Minibinder replacements against a Capnocytophaga transposase zinc-ribbon domain-containing protein

The binder covers a largely hydrophobic face of its target, a transposase zinc-ribbon domain-containing protein from Capnocytophaga. Helices line this face with aromatic and aliphatic side chains, and neighbouring loops offer backbone groups and an acidic edge. The structures and effects on binding described here are all computed, and none is measured.

Target sequence: MKLFKGQSLLEFTERFKTDLDCEEYLASLKWEDGYCCRKCGHKKYQVRKDFSRTCNICGDTESPTAGTLFHRLKFGLRKAFFICFEMTTTTKGLSASQVARRYEISRQTAHYFMQKVREAMKSSESHKMNDSV

Starting binder: MEDEDDEEVFEKFQAARFMFIIALLMASFDGPDNPQQREKARKDIRKAYDEFEKARDEFRKRFQ

This is the structural model for those sequences.
């Protein structure tokens, strides 16, 4: 039975055309349950052009990537999204050298990011995500 | 979801896996501790993992 992969990549590419598209997506995830200022707890805000949210009371501005592994990446957010997507679709391991060449980032940078993704995925699979409440 | 073809089942699995990876990276804190963001991130991981596990199980049943 043959697995389809090409059409999924095209749809992914059309959805995430820019770093800003990726920022919008992460913002939608981060504040899905509503905004709450990390500094003062106020719930009203203004949305910036980069989808950061600024608290109406204290003025604190929080980016969609703040406090996440996406924060302070040495490369653009769209590249990170594509690397993550490629890691979901290949049956053979994607190499850091292939990623570095394809996305024009250093091999060390690609290796570091890909290892963080793999470690997160391996930990969740090996330990069965147990969030007892 | 009746009569889903092989492509649709596979695409759902890939999408769920991608969502799970994103949730994991959103929960990986690289900065000052934020209890509200941490709690949100834990909820998002649980939801994304449940959807990924469901999609993975359906994929395995289809392509065993």
């Amino acid at each position: 039975m043959k697995l389809f992969k090409g059409q999924s990549l095209l749809e992914f590419t059309e959805r995430f055309k820019t770093d800003l598209d990726c920022e919008e997506y992460l913002a939608s995830l981060k504040w899905e349950d509503g905004y709450c200022c990390r500094k003062c707890g106020h719930k009203k805000y203004q949305v910036r052009k980069d989808f950061s949210r600024t608290c109406n009371i204290c003025g604190d501005t929080e980016s969609p990537t703040a406090g996440t592994l996406f924060h302070r990446l040495k490369f653009g957010l769209r590249k990170a999204f594509f690397i993550c997507f490629e890691m979901t679709t290949t049956t053979k391991g994607l190499s850091a050298s292939q990623v570095a060449r394809r996305y024009e980032i250093s091999r060390q940078t690609a290796h570091y990011f890909m290892q963080k993704v793999r470690e997160a995925m391996k930990s969740s699979e090996s330990h069965k995500m147990n969030d007892s409440v | 979801m009746e009569d889903e073809d092989d492509e649709e089942v596979f695409e759902k699995f890939q999408a769920a896996r991608f969502m799970f990876i994103i949730a994991l990276l959103m929960a990986s804190f690289d900065g000052p501790d934020n209890p509200q963001q941490r709690e949100k991130a834990r909820k998002d991981i649980r939801k994304a993992y449940d959807e990924f596990e469901k999609a993975r199980d359906e994929f395995r049943k289809r392509f065993q």

The binder has 64 residues, with two helices joined by a loop. Its first helix lays Phe18, Ile21, Ile22, Leu24, Leu25 and Met26 on the hydrophobic face, while its second brings Lys40 and Lys47 to target Glu32.

The first mutant, E7D with L24M, ranks worse than the starting design. Originally, binder Glu7 rests against target Phe4, and binder Leu24 against target Ala120 and Met121. The replacements shorten the acid and exchange a branched side chain for a more flexible one. The mutant cannot be placed reliably on the target, so there are no new contacts to explain the result.

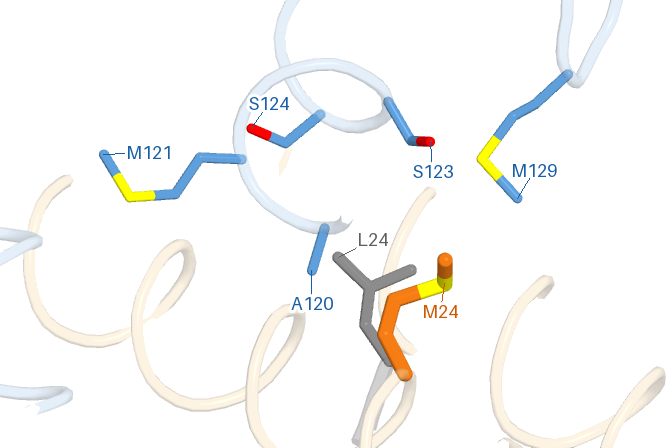
L24M beside target Ala120 and Met121, with the old side chain in gray, the new one in orange and target residues in blue. Dashes in these pictures mark polar contacts in a single prediction; a bond that most other predictions lack is treated as absent in the text.

With M26I and Y49A, the modelled interaction gets much weaker, and the starting design is kept. Binder Met26 lies among target Leu26, Lys30, Thr68 and Phe70, while binder Tyr49 only grazes target Ser124. Isoleucine branches near the backbone and may not fit where methionine does, but the mutant's position is uncertain, and losing the tyrosine ring could also matter.

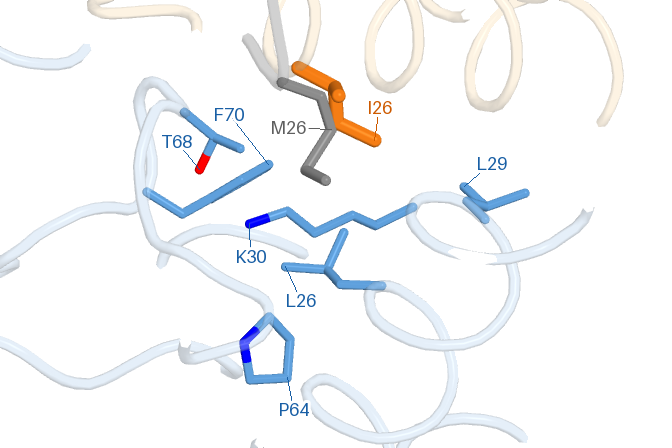
M26I among target Leu26, Lys30, Thr68 and Phe70.

The pair A23R and S28N is predicted to bind more tightly and becomes the best design so far. Binder Ala23 has no lasting contact, whereas arginine reaches along target Leu29 to form a salt bridge with target Glu32. In the binder's loop, Asn28 meets target Leu69, as serine did. Binder Met19 and Met26 also gain contact with target Leu29, although Met26 leaves target Phe70 and binder Lys40 loses its hydrogen bond to the Leu29 backbone. The new charge pair is a plausible cause, though neither replacement is tested alone.

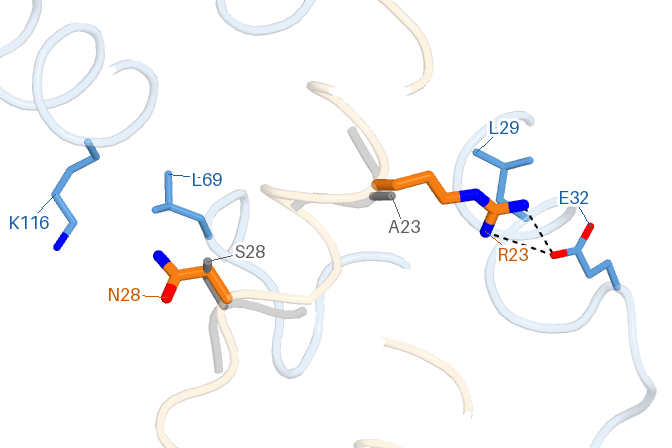
A23R and S28N with target Leu29, Glu32 and Leu69.

Adding R17H strengthens the modelled interaction, and it is carried forward. On the binder's first helix, Arg17 touches target Thr88; histidine keeps that contact and adds target Met121. Binder Phe18 gains target Tyr25, binder Ile21 trades target Thr88 for Val117, and binder Tyr49 reaches target Glu125. A compact ring may settle more readily than a long, charged chain beside this nonpolar surface.

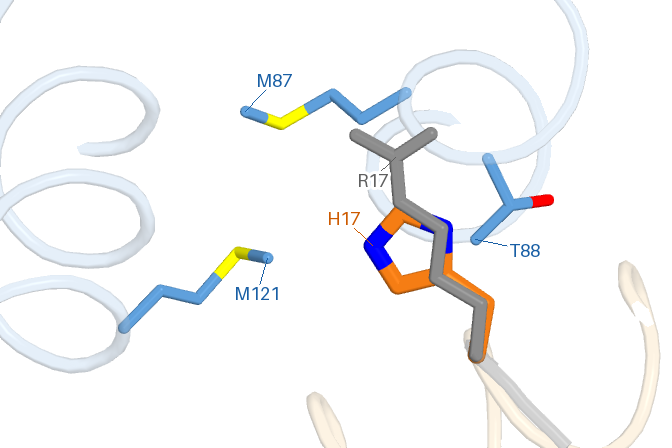
R17H near target Met87, Thr88 and Met121.

The loop mutant D33L with N34A ranks about the same as the best design so far and is not kept. Binder position 33 has no stable partner as either aspartate or leucine, and alanine removes the faint contact of binder Asn34 with target Arg38. Binder Phe18 exchanges target Tyr25 for Phe16, leaving the interface much as it was.

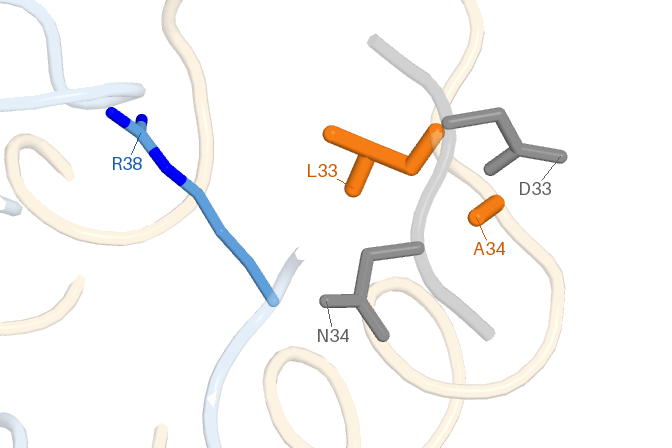
D33L and N34A with target Arg38.

Combining P32S with D33L gives a mutant that is predicted to bind better, and both replacements stay. Neither old loop residue holds a contact, but now binder Leu33 lies against target Gly67 and binder Ser32 brushes it. Since the same leucine finds no partner in the previous mutant, removing the rigid proline may let the loop approach the target. Serine itself, or the retained Asn34, could also contribute.

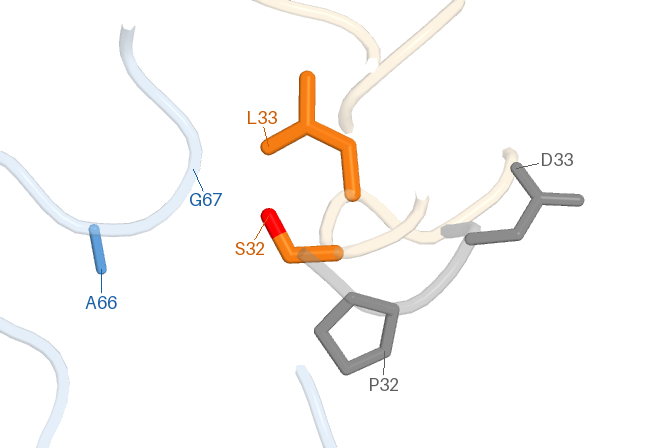
P32S and D33L near target Ala66 and Gly67, with the old binder overlaid on the new pose.

F63L, near the end of the binder's second helix, ranks better and joins the best design so far. Neither phenylalanine nor leucine makes sustained contact with the target, and the only change at the interface is that binder Met26 leaves target Thr68. The contacts do not explain this gain.

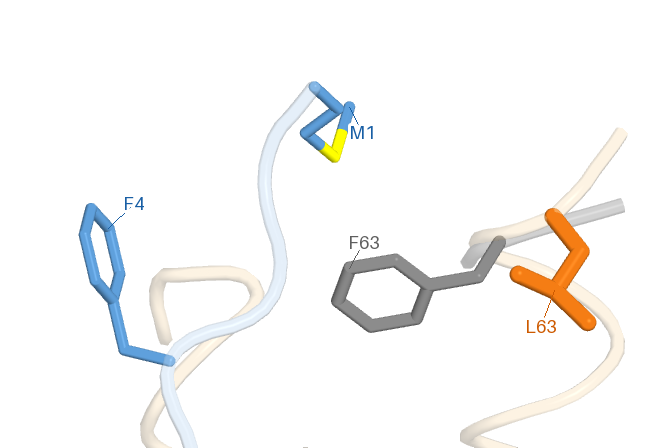
F63L with target Met1 and Phe4.

The mutant carrying E7N and K40R is predicted to bind more weakly. In the best design so far, binder Lys40 again hydrogen-bonds to the backbone of target Leu29 and pairs with target Glu32. Arginine pairs with target Asp33 instead, and binder Arg23 takes over the backbone bond. Binder Asn7 loses target Phe4, binder Tyr49 loses target Glu125, and a hydrogen bond from binder Gln37 to target Glu62 disappears. The relocated salt bridge apparently does not make up for these losses.

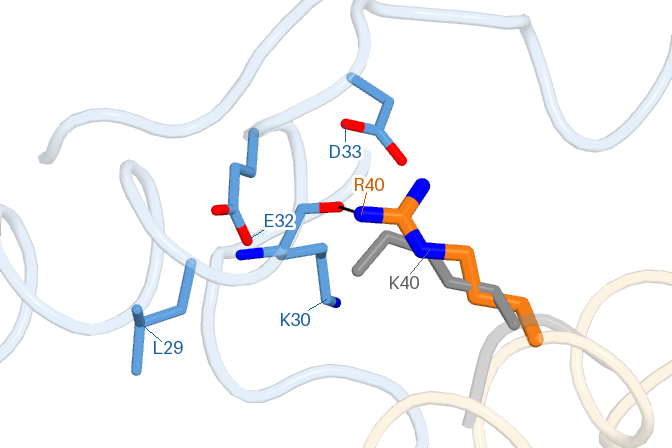
K40R beside target Leu29, Glu32 and Asp33.

F10M together with M26Q ranks far worse. Binder Phe10 only skims target Phe4, and methionine loses even that. Binder Met26 sits against target Leu26, Leu29 and Lys30; glutamine keeps the leucines, trades Lys30 for Thr68 and hydrogen-bonds to the Leu26 backbone. Elsewhere, binder Asn34 loses a hydrogen bond to the backbone of target Arg38. Burying a polar amide among leucines may cost more than its new bond returns, though the share due to F10M is unknown.

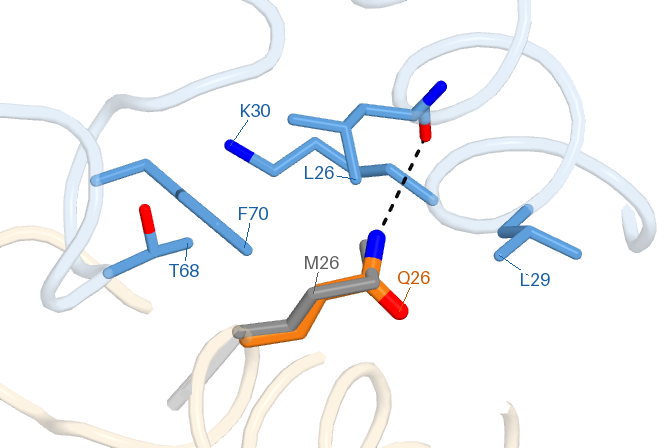
M26Q among target Leu26, Leu29, Lys30 and Thr68.

The modelled interaction gets weaker with E7I and L25V. Binder Leu25 reaches target Leu69, Phe70, Phe113 and Val117. Valine preserves the backbone hydrogen bond with Leu69 and the contacts with Leu69 and Phe70, but falls short of Phe113 and Val117, which suggests an underfilled pocket. Binder Asn28 also lets go of the target loop from Gly67 to Leu69, and binder Ile7 lacks the glutamate's contact with target Phe4.

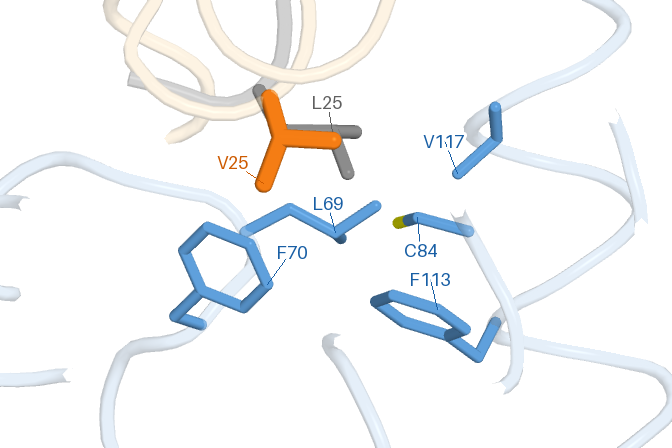
L25V with target Leu69, Phe70, Phe113 and Val117.

With R23M and N28Y, the binder is predicted to bind far more weakly. Its Met23 still touches target Leu29 but cannot form the salt bridge with target Glu32. Its Tyr28 stays against target Thr68 and Leu69, yet lacks the backbone-to-backbone hydrogen bond that Asn28 makes with target Gly67 in the best design so far. Binder Met19 and Met26 also lose target Leu29. Packing alone seems a poor substitute for the polar links, though their effects cannot be separated here.

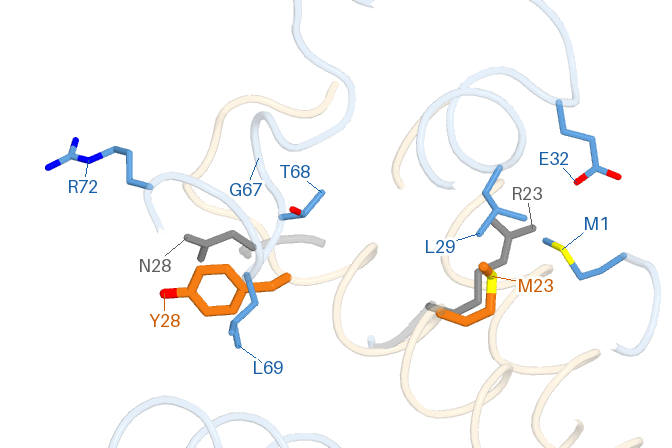
R23M and N28Y with target Leu29, Glu32, Gly67, Thr68 and Leu69.

N28Q paired with K40I ranks much worse. Binder Gln28, a methylene longer than asparagine, leaves the target's Gly67 loop for Ala120. Binder Ile40 can make neither the salt bridge to target Glu32 nor the side-chain hydrogen bond to target Leu29, and merely grazes target Asp33. Binder Leu33, Asn34 and Gln37 lose contacts too, suggesting that the loop and the start of the second helix loosen together.

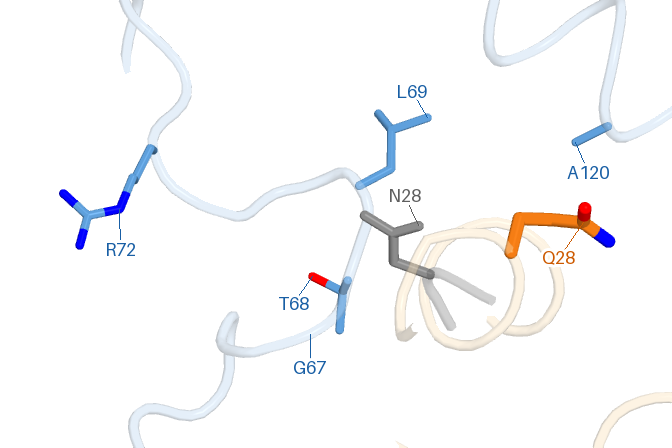
N28Q with target Gly67, Thr68, Leu69 and Ala120.

The replacements F18Y and I22S make the modelled interaction far weaker. Binder Phe18 is surrounded by target Phe12, Phe16, Tyr25, Phe81, Cys84 and Phe85, with binder Ile22 alongside on Tyr25 and Phe81. Both replacements would bring hydroxyl groups into this aromatic cluster, and serine also removes bulk. Poor burial is a reasonable inference, but the mutant has no dependable bound arrangement to inspect.

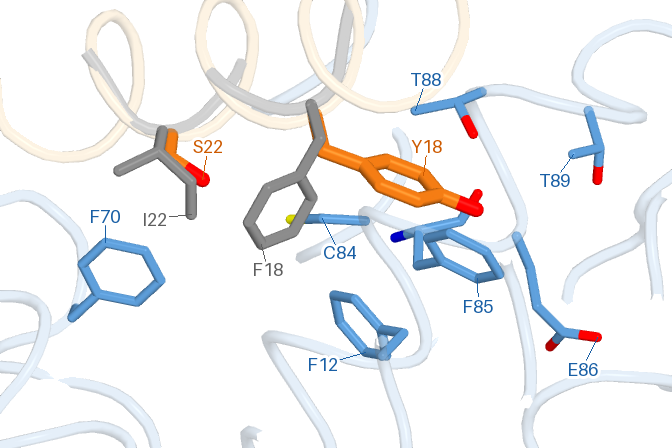
F18Y and I22S near target Phe12, Cys84 and Phe85, with the mutant overlaid on the earlier design's pose.

A mutant with E11S and Y49N is predicted to bind worse. Binder Glu11 lightly touches target Gln7 and Ser8, and binder Tyr49 lies against target Glu125 and Lys128. Neither smaller replacement holds a contact. Binder His17 also loses target Met121, and binder Phe20 loses target Ser124, so the tyrosine may help seat the binder along that target helix.

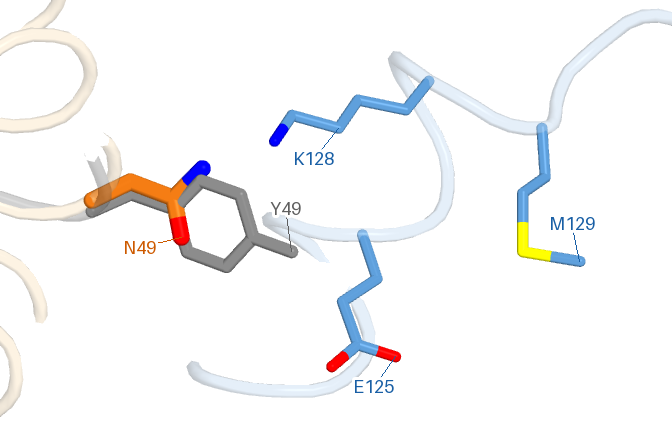
Y49N beside target Glu125, Lys128 and Met129.

Q14S plus L24F ranks far worse. Binder Gln14 hydrogen-bonds to target Ser8 and touches target Thr89, whereas serine hardly reaches Ser8. At binder position 24, phenylalanine keeps target Ala120 but exchanges Met121 for Glu119 and Ser123. Binder Leu25 loses target Val117, binder Asn28 its bond to target Gly67, and binder Lys40 its salt bridge. The bulkier ring, the missing glutamine bond or both may shift the first helix.

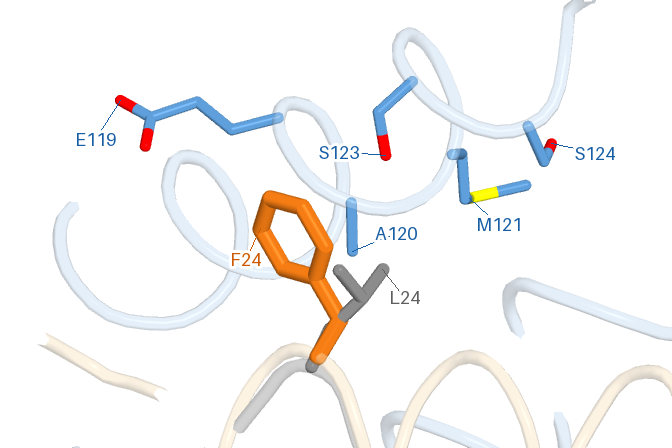
L24F with target Glu119, Ala120, Met121 and Ser123.

Under H17K and N28S, the modelled interaction weakens. Binder Lys17 meets target Thr88 and Met121 just as histidine does, so reaching Met121 does not ensure a good outcome. Binder Ser28 keeps target Thr68 but loses Leu69 and the backbone bond to Gly67. The visible losses point to position 28, although the lysine's charge and flexibility may matter as well.

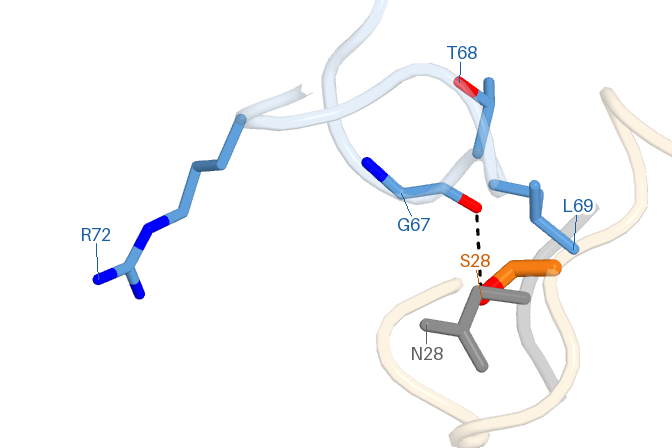
N28S beside target Gly67, Thr68 and Leu69.

The best design overall carries R17H, A23R, S28N, P32S, D33L and F63L. It ranks far better than the starting design, and its interface is predicted with confidence.

Final binder: MEDEDDEEVFEKFQAAHFMFIIRLLMANFDGSLNPQQREKARKDIRKAYDEFEKARDEFRKRLQ

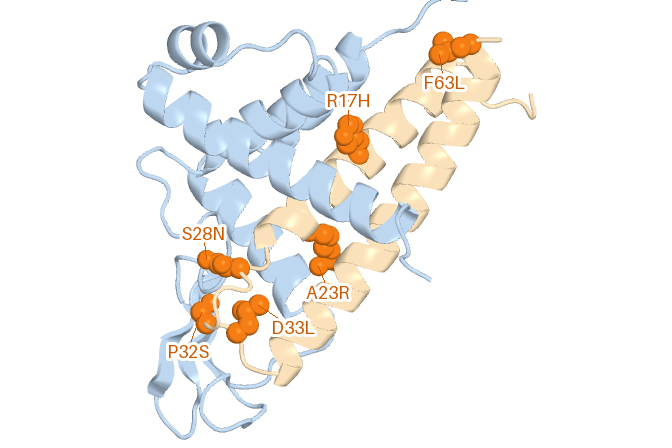
The whole final complex, with the target in pale blue, the binder in pale orange and side chains that differ from the start as orange spheres.

The predictions favor a binder helix with a closely fitted nonpolar face: Phe18 and Ile22 in the target's aromatic cluster, Ile21 and Leu24 on target Met121, Leu25 long enough to reach target Phe113 and Val117, and an unbranched Met26 against target Leu26 and Leu29. Beside this core, histidine is preferred to arginine at binder position 17.

Around the edge, they favor positive Arg23 and Lys40 on the binder facing target Glu32, and Asn28, with its backbone bonded to target Gly67, followed by Ser32 and Leu33 in the loop. Binder Gln14 supplies a hydrogen bond to target Ser8, and binder Tyr49 a broad ring against target Glu125 and Lys128. Binder Leu63 is favored for reasons the contacts leave open.

The changes to avoid are less certain individually, because each comes paired with another. The predictions go against polar groups at binder positions 18, 22 and 26, branching near the backbone at 25 or 26, methionine or phenylalanine at 24, and shorter side chains at 14 and 49. They also disfavor removing the positive charge at 23 or 40, exchanging Lys40 for arginine, and making position 28 either larger or smaller than asparagine.